# Mutations in a nanobody designed against an ImmA/IrrE family metallo-endopeptidase

The target is an ImmA/IrrE family metallo-endopeptidase from Microbacteriaceae.

Target sequence: MLELLRLASERGVTVHACHLPGDMLGCYEPGAERIWFDLRLTPHERRSVIAHELGHHHYGHRESTPRNERLANRYAARLLIDPEEYAQAERLYSEAEAIADELRVTVKIIESYRTLCLGPESMLRSA

Starting nanobody, numbered sequentially along the chain: QVQLQESGGGLVQAGGSLRLSCAASGRSFDIIDMGWFRQAPGKEREFVAAINFLRRSTKYVDSVKGRFTISRDNSKNTVYLEMNSLKPEDTAVYYCGASIWNLKRPENPAAYQYWGQGTQVTVSS

Folding the sequences together gives this model.
Amino acid sequence: MLELLRLASERGVTVHACHLPGDMLGCYEPGAERIWFDLRLTPHERRSVIAHELGHHHYGHRESTPRNERLANRYAARLLIDPEEYAQAERLYSEAEAIADELRVTVKIIESYRTLCLGPESMLRSA
Amino acid sequence: QVQLQESGGGLVQAGGSLRLSCAASGRSFDIIDMGWFRQAPGKEREFVAAINFLRRSTKYVDSVKGRFTISRDNSKNTVYLEMNSLKPEDTAVYYCGASIWNLKRPENPAAYQYWGQGTQVTVSS
Repeated sequence: MLELLRLASERGVTVHACHLPGDMLGCYEPGAERIWFDLRLTPHERRSVIAHELGHHHYGHRESTPRNERLANRYAARLLIDPEEYAQAERLYSEAEAIADELRVTVKIIESYRTLCLGPESMLRSA
Repeated sequence: QVQLQESGGGLVQAGGSLRLSCAASGRSFDIIDMGWFRQAPGKEREFVAAINFLRRSTKYVDSVKGRFTISRDNSKNTVYLEMNSLKPEDTAVYYCGASIWNLKRPENPAAYQYWGQGTQVTVSS
């Protein structure tokens, strides 16, 4: 958590907590350079959401296209998952939920790691 | 996509100092970890030091603690290895490695996706 907030600060991005509408977990405001996360998030969810929104900032995304979401998810997985730790957790657990708990991330991050970092899309180019 | 260029190697007397540089170019803004490794003839590549840009943390092999310092510049494109109190056993080709992953065990060379060509450091007795 602290390292993600420090990264945001270094990049001129402010991070804010609020009650977001509906089921929204987080958002990134391009131009204003702001990240919002929902106050109801668990610690694992907060880390994962902030890392995802930092991905949108990192790539300069202005809209939430399917490609932009995949790039942001891959970026978040790279920030949050050490491949060696993942390999060790996978030897102990087969289910994404158990691995996510072990690595202190969301299931979405584990699924993103599996599909975007280990699979065919591991060659996805950001620029 | 990322190119690494080491510089600053050379010949120095025991007890002397050198400063190595590793400049990253290309799509280098994705890099989270950088490390220095070294290889003497007939030996395996050995971890020396690493710096994590996210955690702002460093790690050193025990044999260089207190003598070597890894740092990076404000642009985040260049990493340095300041080597003081050099010994003949520090003689090796020094390699810079870079990783796009947030490494918890930066001493493992397999975790790095990009490598420089190396710079020779020779410490005479």

All structures are computed, and every effect on binding is judged from a model's assessment of the interface rather than measured.

## L54N

L54N, in CDR2, is expected to reduce affinity. The original leucine rests against target E3 and L7, whereas with asparagine the model cannot place the nanobody reliably. A polar amide is probably a poor partner for the hydrocarbon side chain of L7.

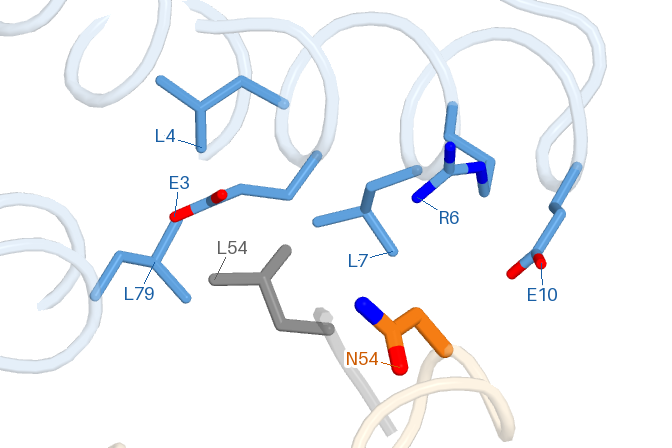
L54N laid onto the earlier pose near target E3 and L7, with the old side chain gray, the new one orange and target residues blue. In every panel, a dashed line is a polar contact in that particular model; the description keeps to bonds found in a majority of the models.

## L54A

L54A also ranks lower than the starting design and yields no dependable complex. Alanine is nonpolar, but its single methyl group is likely too small to replace leucine against target E3 and L7.

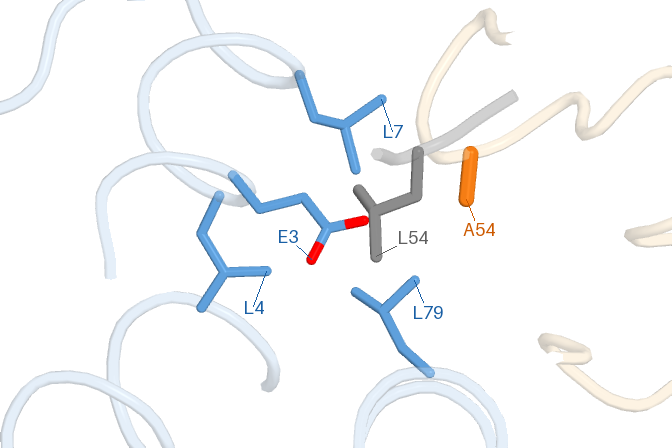
L54A beside target E3, L4, L7 and L79.

## L54V

With L54V the nanobody is more likely to bind, by the model, and this becomes the working design. Valine touches target E3 and L7 just as leucine does, so the contacts do not explain the gain. The three substitutions together suggest a preference for a compact hydrophobic group larger than a methyl.

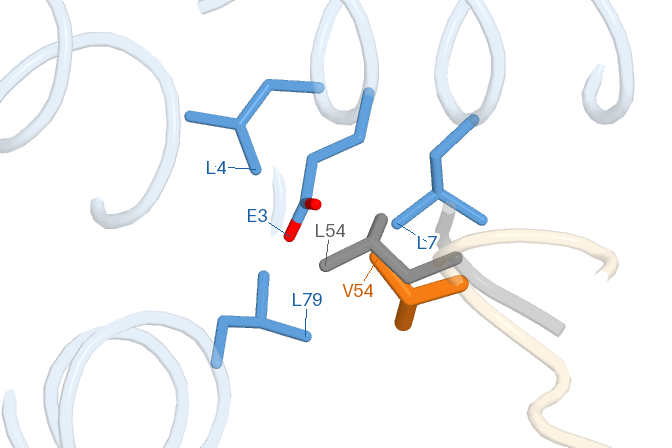
L54V with target E3, L4, L7 and L79.

## R55F

R55F, at the next CDR2 position, is predicted to be beneficial and is carried forward. Arginine only grazes target E3, while phenylalanine lies against E3, L4, L7 and L79. The nanobody shifts, and its V54 and N102 both lose contact with E3. Covering three target leucines with a nonpolar ring plausibly outweighs those losses.

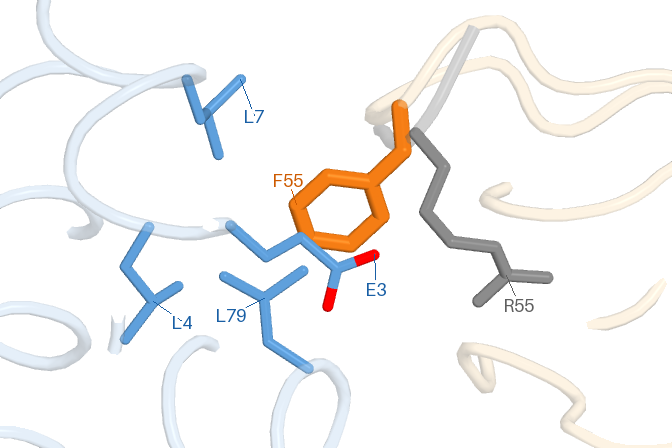
R55F among target E3, L4, L7 and L79, with the old binder laid onto the new pose.

## F55I

F55I is far inferior to the working design by the score. Isoleucine reaches only target E3 and leaves all three leucines, suggesting that hydrophobicity without the ring's reach is insufficient. Nanobody D30 and I100 also lose backbone hydrogen bonds to target R78, and F29 leaves target Y59. A salt bridge gained between nanobody R56 and target E10 does not compensate.

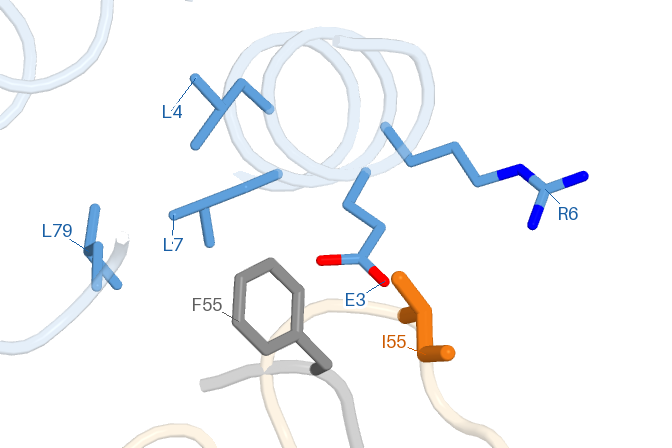
F55I near target E3, L4, R6, L7 and L79.

## F55Y

A large reduction in affinity is expected from F55Y. Tyrosine retains target E3 and L7 but not L4 or L79, perhaps because its hydroxyl is hard to accommodate among leucines. As with isoleucine, the nanobody gains the R56 salt bridge but loses both backbone hydrogen bonds to target R78. F55 stays.

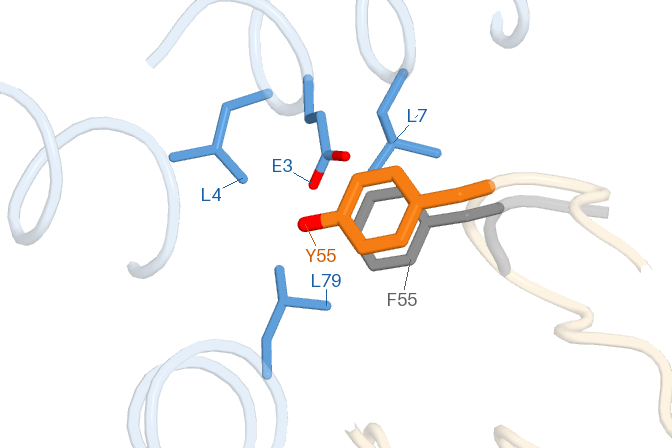
F55Y alongside target E3, L4, L7 and L79.

## N102D

N102D, in CDR3, ranks far lower. Asparagine makes a backbone-to-backbone hydrogen bond with target R78, and both touches L79 and hydrogen-bonds to its backbone. With aspartate, no credible binding arrangement emerges. The shapes are similar, but a carboxylate cannot donate a hydrogen bond, which may be what the L79 backbone requires.

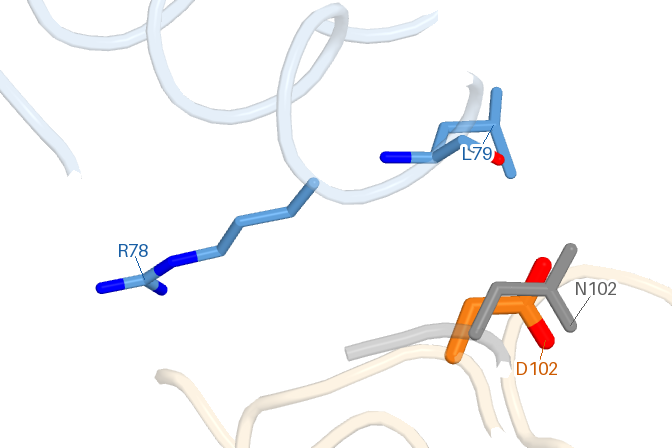
N102D next to target R78 and L79.

## D30F

The CDR1 mutation D30F is predicted to be deleterious. Aspartate hydrogen-bonds to target Y59 and forms a salt bridge with R78. Phenylalanine preserves the backbone hydrogen bond and close contact with R78 and adds contact with target A127, but loses both polar side-chain interactions. Charge pairing appears more valuable here than added nonpolar surface.

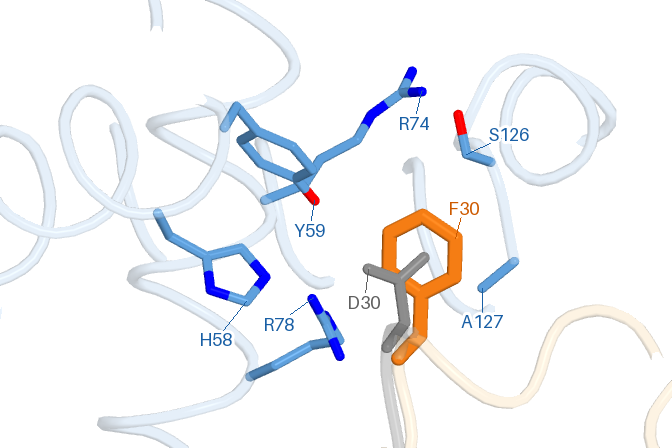
D30F with target Y59, R74, R78 and A127.

## F29M

F29M, also in CDR1, is predicted to be about neutral and is not adopted. Phenylalanine sits against target H58 and Y59, whereas methionine makes no persistent contact, and nanobody D30 loses its hydrogen bond to Y59. The unchanged ranking suggests that these interactions contribute little.

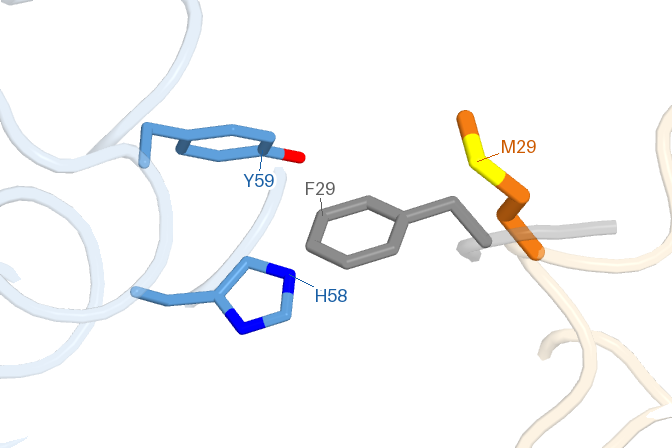
F29M near target H58 and Y59.

## D30W

By the model, D30W is much less likely to bind. The nanobody's position becomes uncertain, so no new contacts can be assigned. Tryptophan removes the charge that pairs with target R78, as phenylalanine does, and its greater bulk may be harder still to fit.

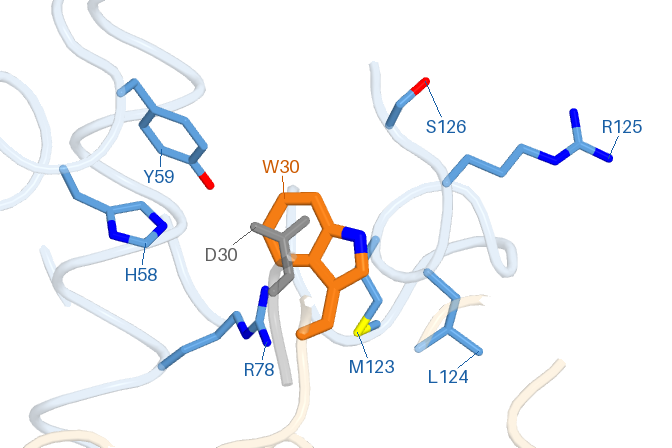
D30W amid target H58, Y59, R78 and M123 to S126.

## R105Y

R105Y, in CDR3, is inferior by the score. Arginine forms a salt bridge with target E84, while tyrosine merely brushes D82, E84 and E85. Nanobody K104 gains a backbone hydrogen bond to D82, but this acidic stretch seems better served by a positive charge at position 105.

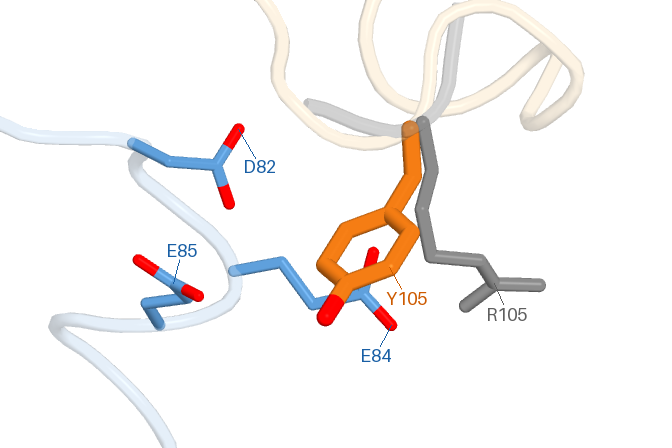
R105Y facing target D82, E84 and E85.

## N102R

N102R is expected to reduce affinity sharply. Arginine keeps the backbone link to target R78 and the contact with L79, and adds a salt bridge to E3, while nanobody K104 again bonds to D82. However, the new side chain approaches the like charge of target R47, and the hydrogen bond to the L79 backbone disappears. Repulsion may contribute, but both substitutions at 102 are consistent with a need for asparagine's hydrogen bond.

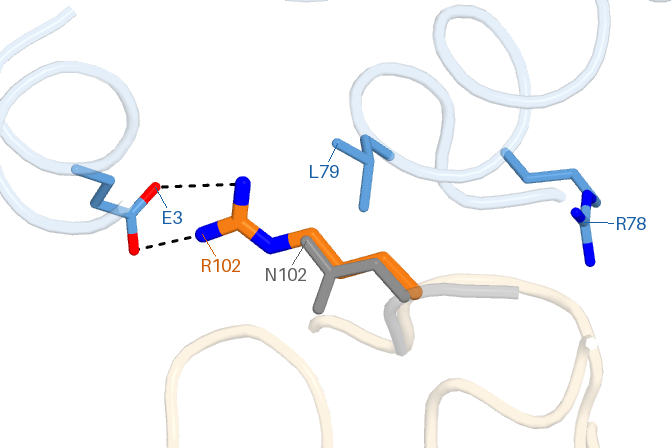
N102R with target E3, R78 and L79.

## W101F

W101F, in CDR3, is expected to enhance affinity and joins V54 and F55 in the working design. Both rings contact target R78, P83, Y113 and C117. Elsewhere, nanobody R27 gains a hydrogen bond to the target M123 backbone, and the K104 backbone gains one to D82. Nanobody D30 and I100 lose their backbone bonds to R78, and D30 no longer presses against it. The smaller ring may let the loops settle more favorably, though these mixed changes identify no single cause.

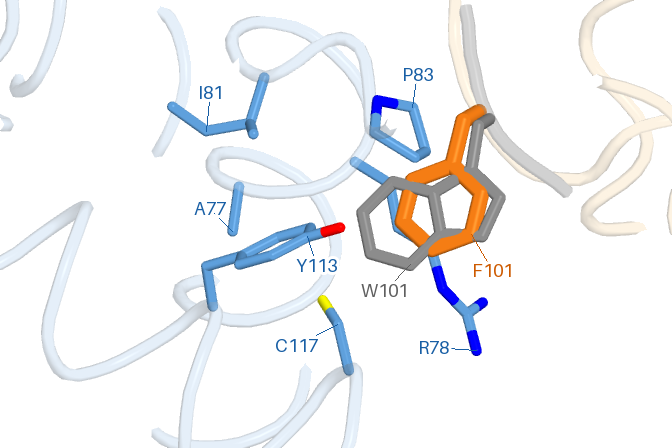
W101F surrounded by target R78, I81, P83, Y113 and C117.

## I100V

The adjacent CDR3 mutation I100V ranks higher and is retained. Isoleucine and valine both lean on target R78, whose long side chain offers some nonpolar surface. Removing one carbon may ease the fit, but the contacts show no difference that accounts for the improvement.

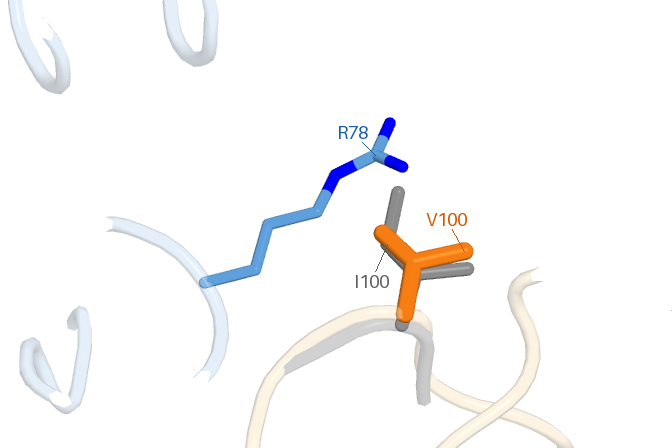
I100V beside target R78.

## F101D

F101D is predicted to be strongly deleterious, and the model finds no trustworthy placement for it. Aspartate could in principle pair with target R78, but it cannot reproduce a ring's coverage of P83, Y113 and C117. Placing a charge on this largely nonpolar surface is probably costly as well.

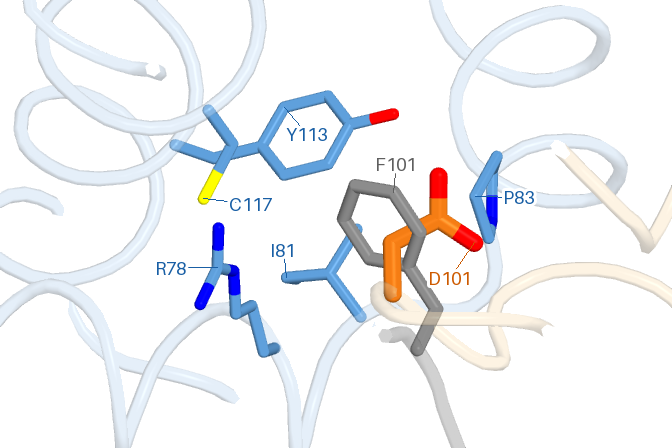
F101D laid onto the earlier pose near target R78, P83, Y113 and C117.

## D30Q

D30Q is less likely to bind than the working design, by the model. At this stage aspartate forms salt bridges with both target R74 and R78, and touches and hydrogen-bonds to Y59. Glutamine makes only a hydrogen bond to R78, while nanobody K104 gains contact with target E85. As with the aromatic substitutions, the missing negative charge is a likely cause.

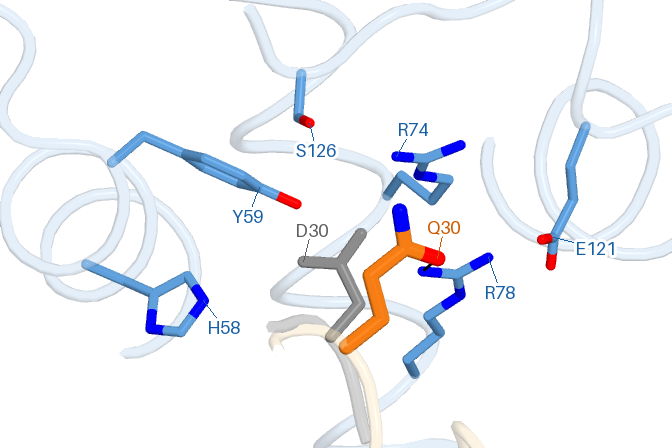
D30Q with target Y59, R74 and R78.

## R105G

R105G ranks far lower and leaves the binding geometry unresolved. Glycine removes the salt bridge to target E84, as tyrosine does, and may also loosen CDR3, which could explain the larger penalty.

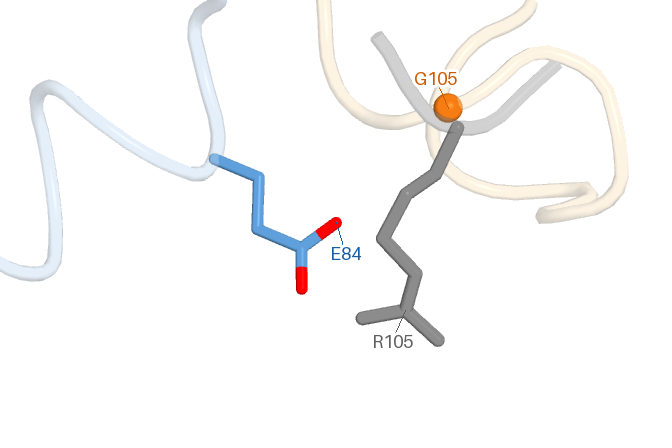
R105G laid onto the earlier pose beside target E84.

## The resulting design and the target's preferences

The best design carries L54V/R55F/I100V/W101F. It ranks far higher than the starting nanobody, and its interface is modelled with confidence.

Final sequence: QVQLQESGGGLVQAGGSLRLSCAASGRSFDIIDMGWFRQAPGKEREFVAAINFVFRSTKYVDSVKGRFTISRDNSKNTVYLEMNSLKPEDTAVYYCGASVFNLKRPENPAAYQYWGQGTQVTVSS

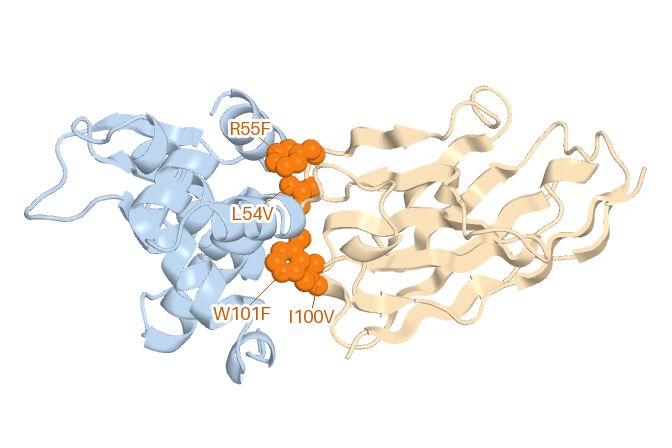
The whole final complex, with the target pale blue, the nanobody pale orange and side chains that differ from the start as orange spheres.

The predictions favor nonpolar side chains of the proper size on two target surfaces. At the leucine patch, nanobody V54 meets L7 and L79, while F55 spans E3, L4, L7 and L79. Asparagine and alanine fare worse at 54, and isoleucine and tyrosine far worse at 55. The surface formed by target R78, P83, Y113 and C117 suits an aromatic residue at nanobody position 101, with phenylalanine preferred to tryptophan and aspartate strongly disfavored. Next to it, valine is preferred to isoleucine at 100.

Around these surfaces, the predictions favor matched polar groups. Nanobody position 102 is best left as asparagine, bonded to the target backbone at R78 and L79, with neither aspartate nor arginine tolerated. Position 30 favors a negative charge facing target R74 and R78, and position 105 a positive charge facing E84. Nanobody K104 and N108 also engage that acidic stretch but are untested, and F29 appears replaceable, at least by methionine. The changes to avoid, by the model, are removing either tested charge, adding charge at 101 or 102, and putting polar groups against the target's leucines.